# Side-chain replacements in an antibody Fv against a DUF771 protein

The target is a DUF771 domain-containing protein from Lactobacillaceae, possibly just one domain of it: MQLILDDKDIDVKIDAAVKRRLAQKKLIGRTLTIDEFRKEYCGGKAKEWVRQKIFDRYPEVDFDNGGWVVNPRASPKGRKTIIFAKEASEWMQEHQHYIDWNERVI

The starting binder is an antibody Fv: VH: EVQLVQSGAEVKKPGESLRISCKGSGYTFTKSSISWVRQMPGKGLEWMGRIYPGNSETNYSPSFQGHVTLSADKSISTAYLQWSSLKASDTAIYYCARSDRLRVSMLDSWGQGTLVTVSS VL: DIQMTQSPSSLSASVGDRVTITCRASQSIRQGVNWYQQKPGKAPKLLIYAFDIAPSGVPSRFSGRLSGTDFTLTISSLQPEDFATYYCQQLHKQVFTFGQGTKVEIK

Folding the sequences together gives this model.
């Protein structure tokens, strides 16, 4: 079972500005859920740890700021977190040495 | 070494147009953004907007939207800040500053500043 | 739009003093804060990235921290070259916002 972003879900849940930026960036590659991202890149750290220590701390990862995470904090009304895997990998490779992996959630 | 070199000081009159420049070197110009920051005499820093030269995408501060135009010529690695009609209140130092592609929240390299004086 | 409010607006201190500058965002968002140092007549210079990361070449006496709801910059032992104006900055919804600045002067 997986959270899958398909073309129909993109059209319903992503506004026109985000669609233009996706097309402009030619983002065709694999997407991740937050569960996949935390397991593959964060050693299985909890979702809230990832939100606080990666997404909040580095606002540049937010897609609205030019980054690679759509909806870094999911809304109660079904807006899902979508992570673009290639960009996430590049960013994590460059930033992992800055991260305090033992820092606790506030 | 990343360097941003700005055009020289300007003395203008109200109503005149002006374009100032910021030339980048030591990095891939089209893979970074250039922000413009105003500092009025004796005042703090005010972010005006940024441009991504690779695709010409711009983001303006709400305070400056419609008052200035940002542009870039990627063939000569140069960003521009432009006024169509200067006001005396535009008297300030204007800095350009770069954000790296993977650290867009910060301004890691700054030009030397361009003093623009607008007076009768 | 968010606003960043620094306190104090200015302070007077002696070489060797411990100095703390506080920055608060007008909205309760826990997003990264950067710090800049500006000496008179010079361009600003990045000092702290993302709360507490110092770029290469920044002296170890400079540290940043999120404490409760306050973003702080601390200079553990003030040096003569540290007399400058300090600005916090945040990126939120594509807008960079600077604090109003804190001027650190010789006592």
């Amino acid at each position: 079972m997986q959270l899958i972003l398909d073309d129909k879900d993109i059209d319903v849940k992503i506004d026109a500005a985000v669609k233009r930026r996706l097309a402009q960036k030619k983002l065709i590659g694999r997407t991740l859920t937050i569960d996949e991202f935390r397991k593959e890149y964060c050693g299985g750290k909890a979702k809230e740890w990832v939100r606080q220590k990666i997404f909040d701390r580095y606002p540049e990862v937010d897609f609205d700021n030019g980054g690679w995470v759509v909806n870094p904090r999911a809304s109660p009304k079904g807006r899902k977190t979508i992570i673009f895997a290639k960009e996430a990998s590049e960013w994590m490779q460059e930033h992992q040495h800055y991260i305090d992996w033992n820092e606790r959630v506030i | 070494e990343v360097q941003l070199v700005q055009s020289g000081a300007e003395v203008k009159k109200p109503g005149e147009s002006l374009r100032i420049s910021c030339k980048g070197s030591g990095y891939t110009f089209t893979k970074s953004s250039i922000s413009w920051v105003r500092q009025m005499p004796g005042k703090g820093l005010e972010w005006m907007g940024r441009i991504y030269p690779g695709n010409s995408e711009t983001n303006y501060s709400p305070s400056f939207q419609g008052h200035v135009t940002l542009s870039a010529d990627k063939s000569i690695s140069t960003a521009y800040l432009q006024w169509s009609s200067l006001k005396a209140s535009d008297t300030a130092i204007y800095y350009c500053a770069r954000s790296d592609r993977l650290r867009v929240s910060m301004l890691d390299s700054w030009g030397q500043g361009t003093l623009v004086t607008v007076s009768s | 739009d968010i606003q960043m409010t620094q306190s104090p607006s200015s302070l007077s201190a002696s070489v060797g003093d411990r100095v703390t500058i506080t920055c608060r965002a007008s909205q309760s968002i826990r997003q990264g804060v950067n710090w800049y140092q500006q000496k008179p007549g010079k361009a600003p210079k990045l000092l702290i990235y993302a709360f507490d990361i110092a770029p290469s070449g920044v002296p170890s006496r400079f540290s940043g921290r999120l404490s409760g709801t306050d973003f702080t910059l601390t200079i553990s032992s003030l040096q003569p070259e540290d007399f400058a104006t300090y600005y916090c900055q945040q990126l939120h919804k594509q807008v960079f916002t600077f604090g109003q600045g804190t001027k650190v002067e010789i006592k």

The site combines helical target residues (Asp56, Arg57, Pro59, Glu60, Glu90, Trp91, Glu94, His95, Tyr98) with loop residues (Tyr58 and Asp64 through Gly67). The Fv meets it with CDR-H3, the light-chain CDRs and light-chain framework Tyr49. Numbering is sequential along each chain, so it may differ from standard antibody schemes.

Every structure here, and every gain, loss or tie, is computed rather than measured. Each step makes a replacement in the baseline, meaning the best design so far.

## Light-chain phenylalanine 51 to tyrosine

Once phenylalanine 51 becomes tyrosine, the binder is predicted to grip the target more loosely than the baseline does. Either ring rests against target Arg57, but nearby CDR-L1 suffers: light-chain Gln31 leaves target Pro59, and light-chain Gly32 loses its backbone hydrogen bond with target Asp56. The added hydroxyl may shift how these loops sit.

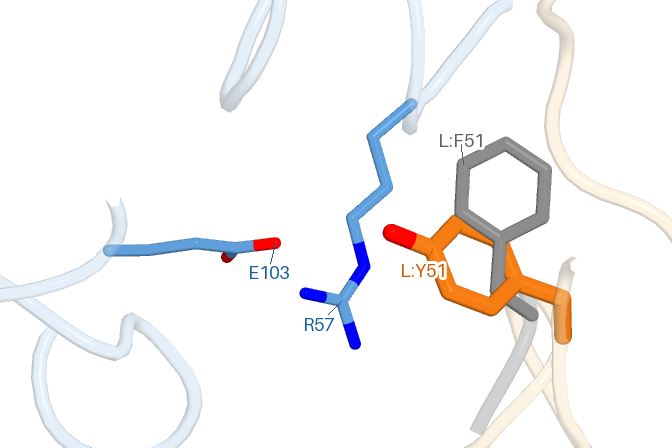
Light-chain phenylalanine 51 (old side chain, gray) to tyrosine (new, orange), with target Arg57 and Glu103 in blue. Dashes in these pictures mark polar contacts in a single prediction; the text goes by what most predictions agree on, which may be fewer bonds.

## Light-chain aspartate 52 to tyrosine

Relative to the baseline, tyrosine at 52 probably binds worse in the model. The CDR-L2 aspartate forms a salt bridge with target Arg57, whereas tyrosine only grazes Arg57 and Glu103. Light-chain Arg30 gains contact with target Gln52, but light-chain Gly32, Ala50 and Ile53 lose contacts with target Asp56, Arg57 and Tyr58, respectively. The charge pair seems to anchor its surroundings.

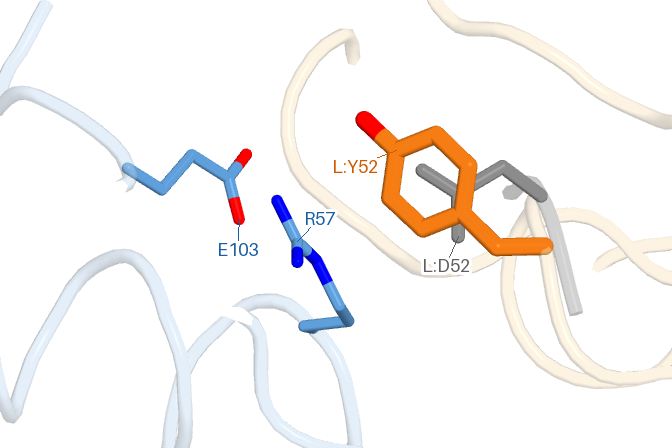
Light-chain aspartate 52 to tyrosine, with target Arg57 and Glu103.

## Heavy-chain leucine 102 to alanine

Against the baseline, the alanine variant loses on predicted affinity. This CDR-H3 position keeps its backbone hydrogen bond to target Trp91, but a methyl group cannot reproduce leucine's packing against Trp91 and Glu94. The salt bridges from heavy-chain Arg101 to target Glu90 and heavy-chain Arg103 to target Glu94 also disappear, suggesting that leucine positions its neighbors.

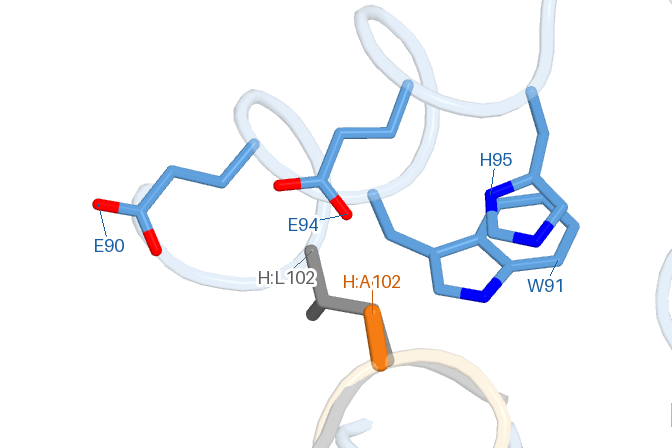
Heavy-chain leucine 102 to alanine, with target Glu90, Trp91, Glu94 and His95.

## Heavy-chain glutamate 57 to tyrosine

Changing glutamate 57 to tyrosine weakens predicted binding. Neither side chain makes lasting contact with the target from this CDR-H2 position, so the contacts do not explain the drop.

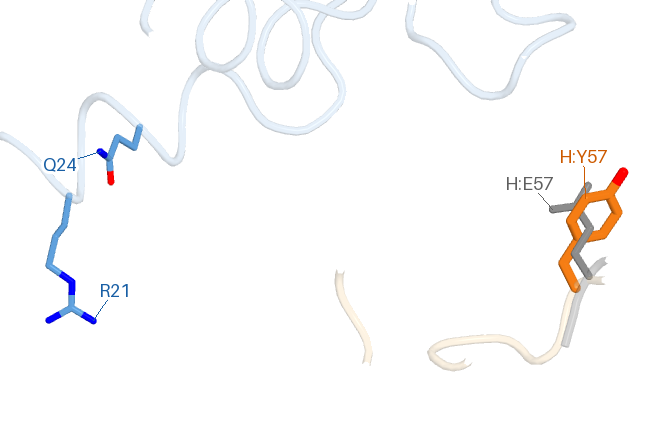
Heavy-chain glutamate 57 to tyrosine, with target Arg21 and Gln24.

## Heavy-chain asparagine 55 to aspartate

The aspartate variant is about level with the baseline in computed binding. Asparagine, also in CDR-H2, has no consistent partner, and aspartate merely brushes target Gln24. A new charge this peripheral apparently matters little.

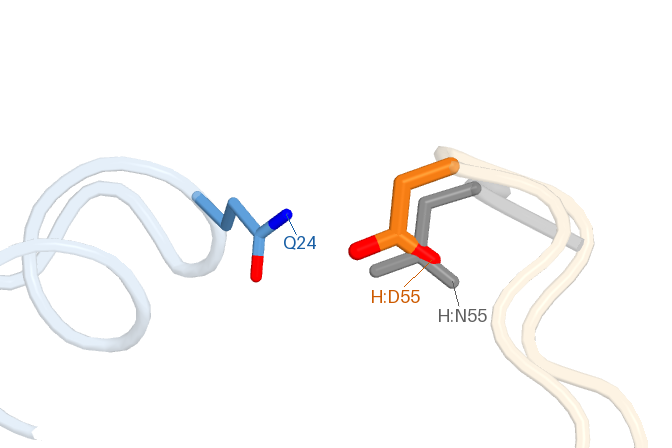
Heavy-chain asparagine 55 to aspartate, with target Gln24.

## Heavy-chain leucine 102 to isoleucine

With isoleucine at 102, the binder is expected to hold the target less tightly than the baseline does. Packing against target Trp91 and Glu94 survives, but the backbone hydrogen bond to Trp91 does not. Isoleucine branches closer to the backbone than leucine, which may constrain the loop unfavorably.

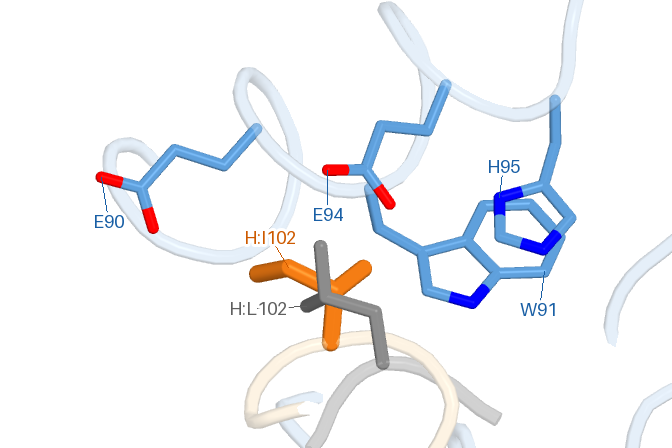
Heavy-chain leucine 102 to isoleucine, with target Glu90, Trp91, Glu94 and His95.

## Heavy-chain arginine 101 to lysine

Compared with the baseline, lysine at 101 is predicted to bind about the same. It preserves arginine's salt bridge with target Glu90, so either positive side chain seems adequate. Heavy-chain Asp100 no longer sits close to the similarly charged target Glu94, without evident benefit. Arginine stays.

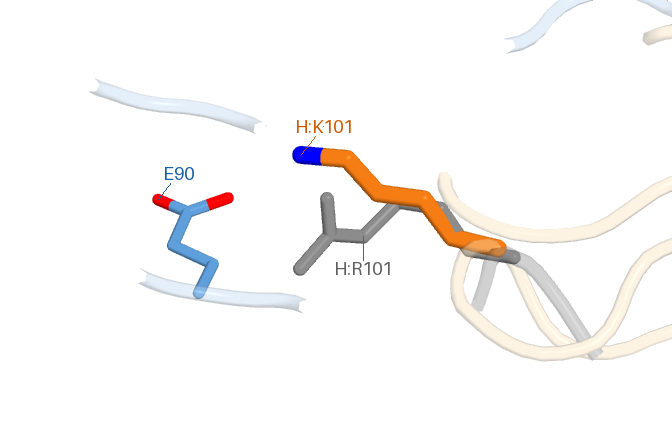
Heavy-chain arginine 101 to lysine, with target Glu90.

## Heavy-chain arginine 103 to lysine

Against the baseline, the lysine 103 variant wins on predicted affinity. It retains arginine's salt bridge with target Glu94 and packing against His95, while adding packing against Glu94 and a hydrogen bond to target Tyr98. Its smaller charged tip plausibly fits better among them. Heavy-chain Asp100 again moves clear of Glu94, though that alone did not help in the previous step. Lys103 joins the baseline.

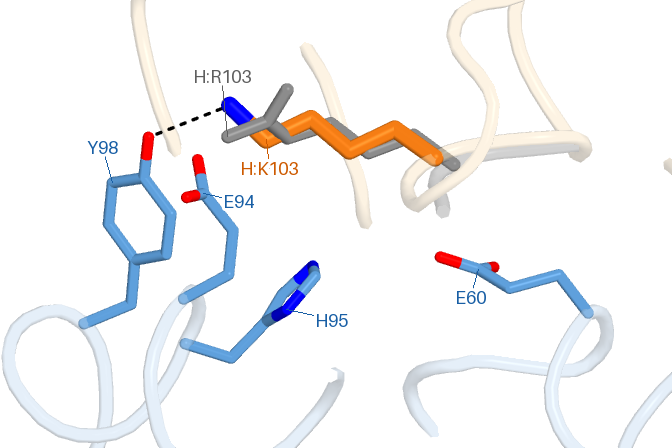
Heavy-chain arginine 103 to lysine, with target Glu60, Glu94, His95 and Tyr98.

## Light-chain leucine 91 to glutamine

Replacing leucine 91 with glutamine greatly weakens predicted binding. The CDR-L3 leucine lies against target Glu60 and Asn65; with glutamine, the complex cannot be modelled reliably, so there are no new contacts to compare. Nonpolar packing may matter here even though the partners are polar.

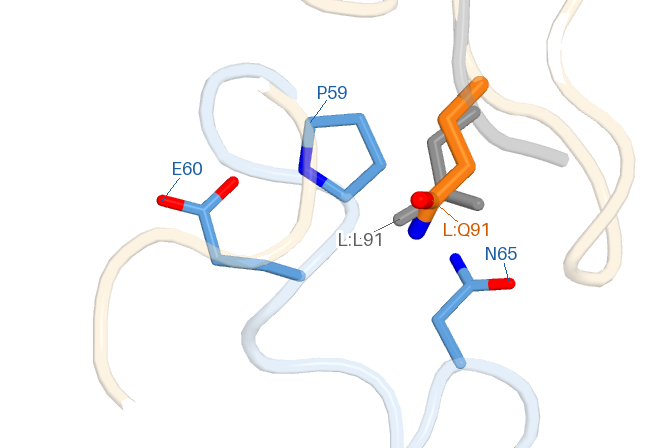
Light-chain leucine 91 to glutamine, with target Pro59, Glu60 and Asn65.

## Heavy-chain asparagine 55 to aspartate, with Lys103 present

This variant is essentially no different from the baseline in predicted binding. Where asparagine has no steady partner, aspartate now forms a salt bridge with target Lys25. An outlying charge pair may barely repay the cost of displacing water. Asparagine stays.

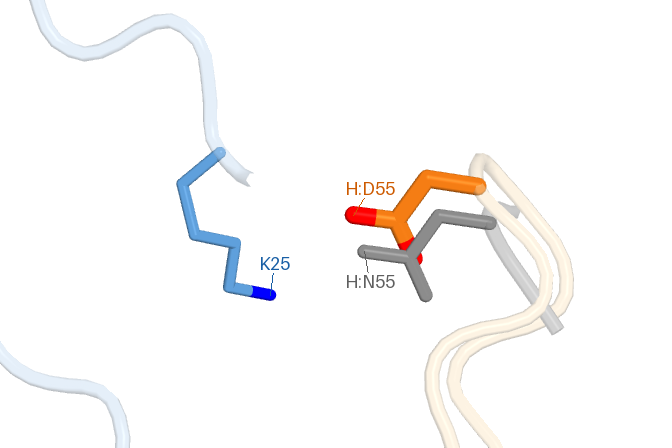
Heavy-chain asparagine 55 to aspartate, with target Lys25.

## Light-chain phenylalanine 51 to tryptophan

Once tryptophan occupies 51, the modelled grip is looser than the baseline's. It lies against target Arg57 just as phenylalanine does, so the contacts offer no clear cause. Together with the tyrosine result, this suggests that a larger, more polar ring suits the position less well.

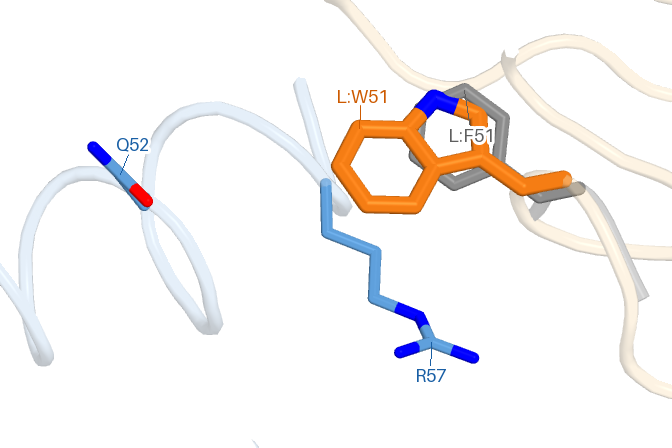
Light-chain phenylalanine 51 to tryptophan, with target Gln52 and Arg57.

## Light-chain arginine 30 to serine

Relative to the baseline, serine at 30 is predicted to bind worse. The CDR-L1 arginine only skims target Asp56, Arg57 and Ile106, and serine still skims Asp56 and Arg57. Such faint contacts hardly account for the result.

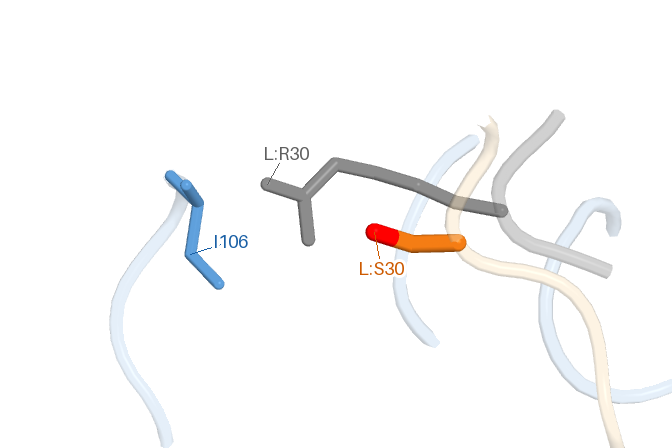
Light-chain arginine 30 to serine, with target Ile106.

## Heavy-chain lysine 103 to glutamate

Against the baseline, the glutamate variant loses on computed affinity. It packs against and hydrogen-bonds to target His95, but gives up lysine's interactions with Glu94 and Tyr98. Light-chain Leu91 also loses contact with target Glu60. Reversing the charge likely turns attraction to Glu94 into repulsion.

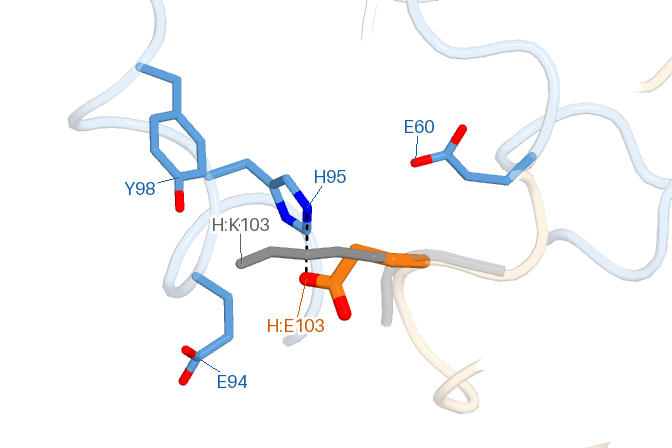
Heavy-chain lysine 103 to glutamate, with target Glu60, Glu94, His95 and Tyr98.

## Heavy-chain leucine 102 to isoleucine, with Lys103 present

Isoleucine weakens predicted binding in this background too. Here leucine packs against target Glu94 while its backbone hydrogen-bonds to Trp91 and His95. Isoleucine contacts Trp91 and Glu94 but forfeits those hydrogen bonds, and light-chain Ile53 comes away from target Tyr58. Greasiness alone appears insufficient.

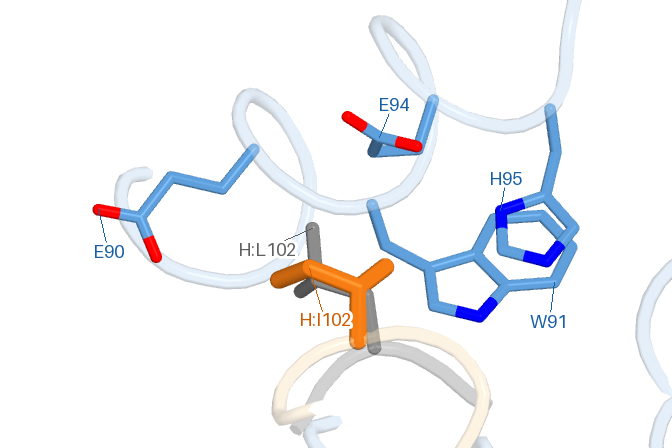
Heavy-chain leucine 102 to isoleucine in the Lys103 background, with target Glu90, Trp91, Glu94 and His95.

## Light-chain isoleucine 53 to leucine

The leucine variant is predicted to be a much weaker binder than the baseline. Either isomer sits against target Tyr58 and Tyr98 from CDR-L2, although light-chain Gln94 loses its hydrogen bond to the backbone of target Asp64. That hardly explains so large a drop; exact shape against the tyrosines may matter.

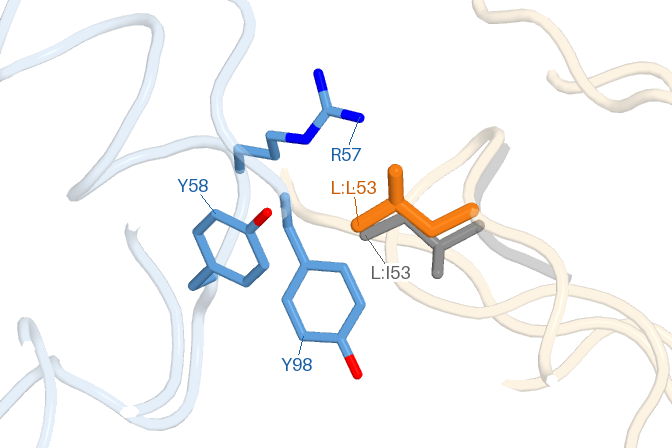
Light-chain isoleucine 53 to leucine, with target Arg57, Tyr58 and Tyr98.

## Heavy-chain leucine 102 to serine

With serine at 102, the binder is expected to grip more loosely than the baseline does. The backbone hydrogen bonds to target Trp91 and His95 remain, but packing against Glu94 gives way to a hydrogen bond, and heavy-chain Lys103 loses its bond to target Tyr98. Alanine, isoleucine and serine together suggest that this position needs both nonpolar bulk and backbone bonding.

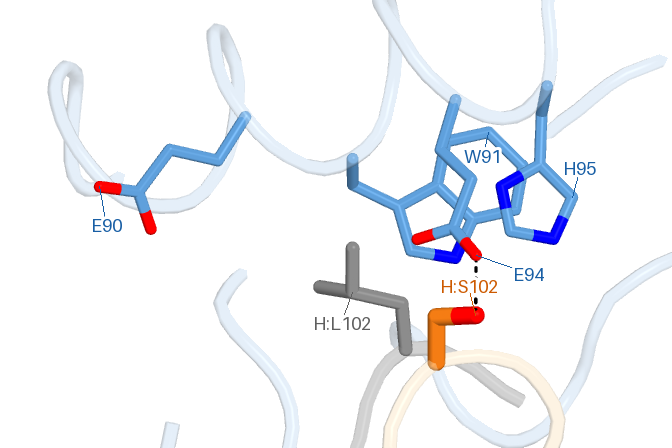
Heavy-chain leucine 102 to serine, with target Glu90, Trp91, Glu94 and His95.

## Heavy-chain valine 104 to arginine

Relative to the baseline, arginine at 104 probably binds better in the model. Valine rests against target Glu60, while the longer arginine reaches from CDR-H3 to target Gly66, packing against it and hydrogen-bonding to its backbone. Glycine leaves its backbone accessible, which likely suits a long hydrogen-bond donor. Light-chain Gln94 loses its bond to the target Asp64 backbone, an apparently affordable loss. Arg104 is carried forward.

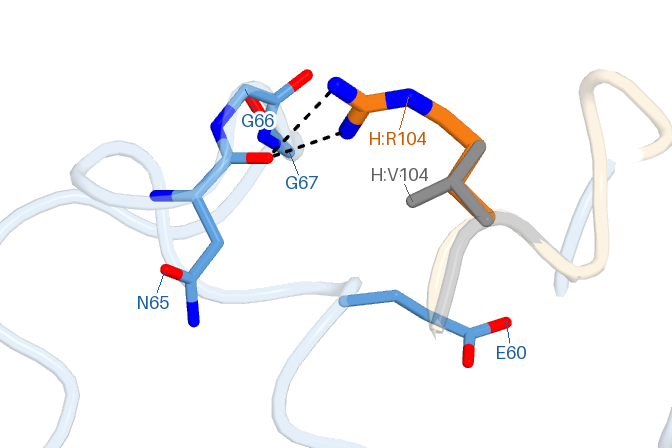
Heavy-chain valine 104 to arginine, with target Glu60, Asn65, Gly66 and Gly67.

## The resulting design

The best design combines heavy-chain arginine 103 to lysine with heavy-chain valine 104 to arginine. It is predicted to bind far better than the starting Fv, with a confidently modelled interface.

Its sequence is: VH: EVQLVQSGAEVKKPGESLRISCKGSGYTFTKSSISWVRQMPGKGLEWMGRIYPGNSETNYSPSFQGHVTLSADKSISTAYLQWSSLKASDTAIYYCARSDRLKRSMLDSWGQGTLVTVSS VL: DIQMTQSPSSLSASVGDRVTITCRASQSIRQGVNWYQQKPGKAPKLLIYAFDIAPSGVPSRFSGRLSGTDFTLTISSLQPEDFATYYCQQLHKQVFTFGQGTKVEIK

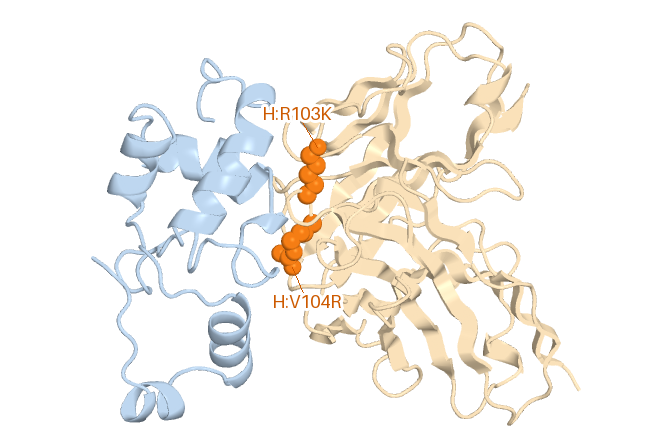
The whole final complex, with the target pale blue, the binder pale orange and the side chains that differ from the start as orange spheres.

## What this target wants

On the heavy chain, the predictions favor positive charges flanking a leucine: arginine or lysine at 101 for target Glu90, Leu102 by target Trp91 and Glu94, and Lys103 for target Glu94, His95 and Tyr98. Arg104 adds reach to the target Gly66 backbone.

On the light chain, they favor Phe51 and the acidic Asp52 at target Arg57, Ile53 against target Tyr58 and Tyr98, and nonpolar Leu91 against target Glu60 and Asn65. Heavy-chain Ser105 and light-chain Tyr49 also hydrogen-bond to target Glu60, though neither is varied here.

The replacements to avoid most are light-chain leucine at 53 and glutamine at 91. The predictions also disfavor larger rings at light-chain 51, losing the charge at light-chain 52, an acid at heavy-chain 103, and small or beta-branched residues at heavy-chain 102. Light-chain Arg30 and heavy-chain Glu57 are worth keeping despite having little target contact, and an outlying salt bridge from heavy-chain 55 brings no predicted gain.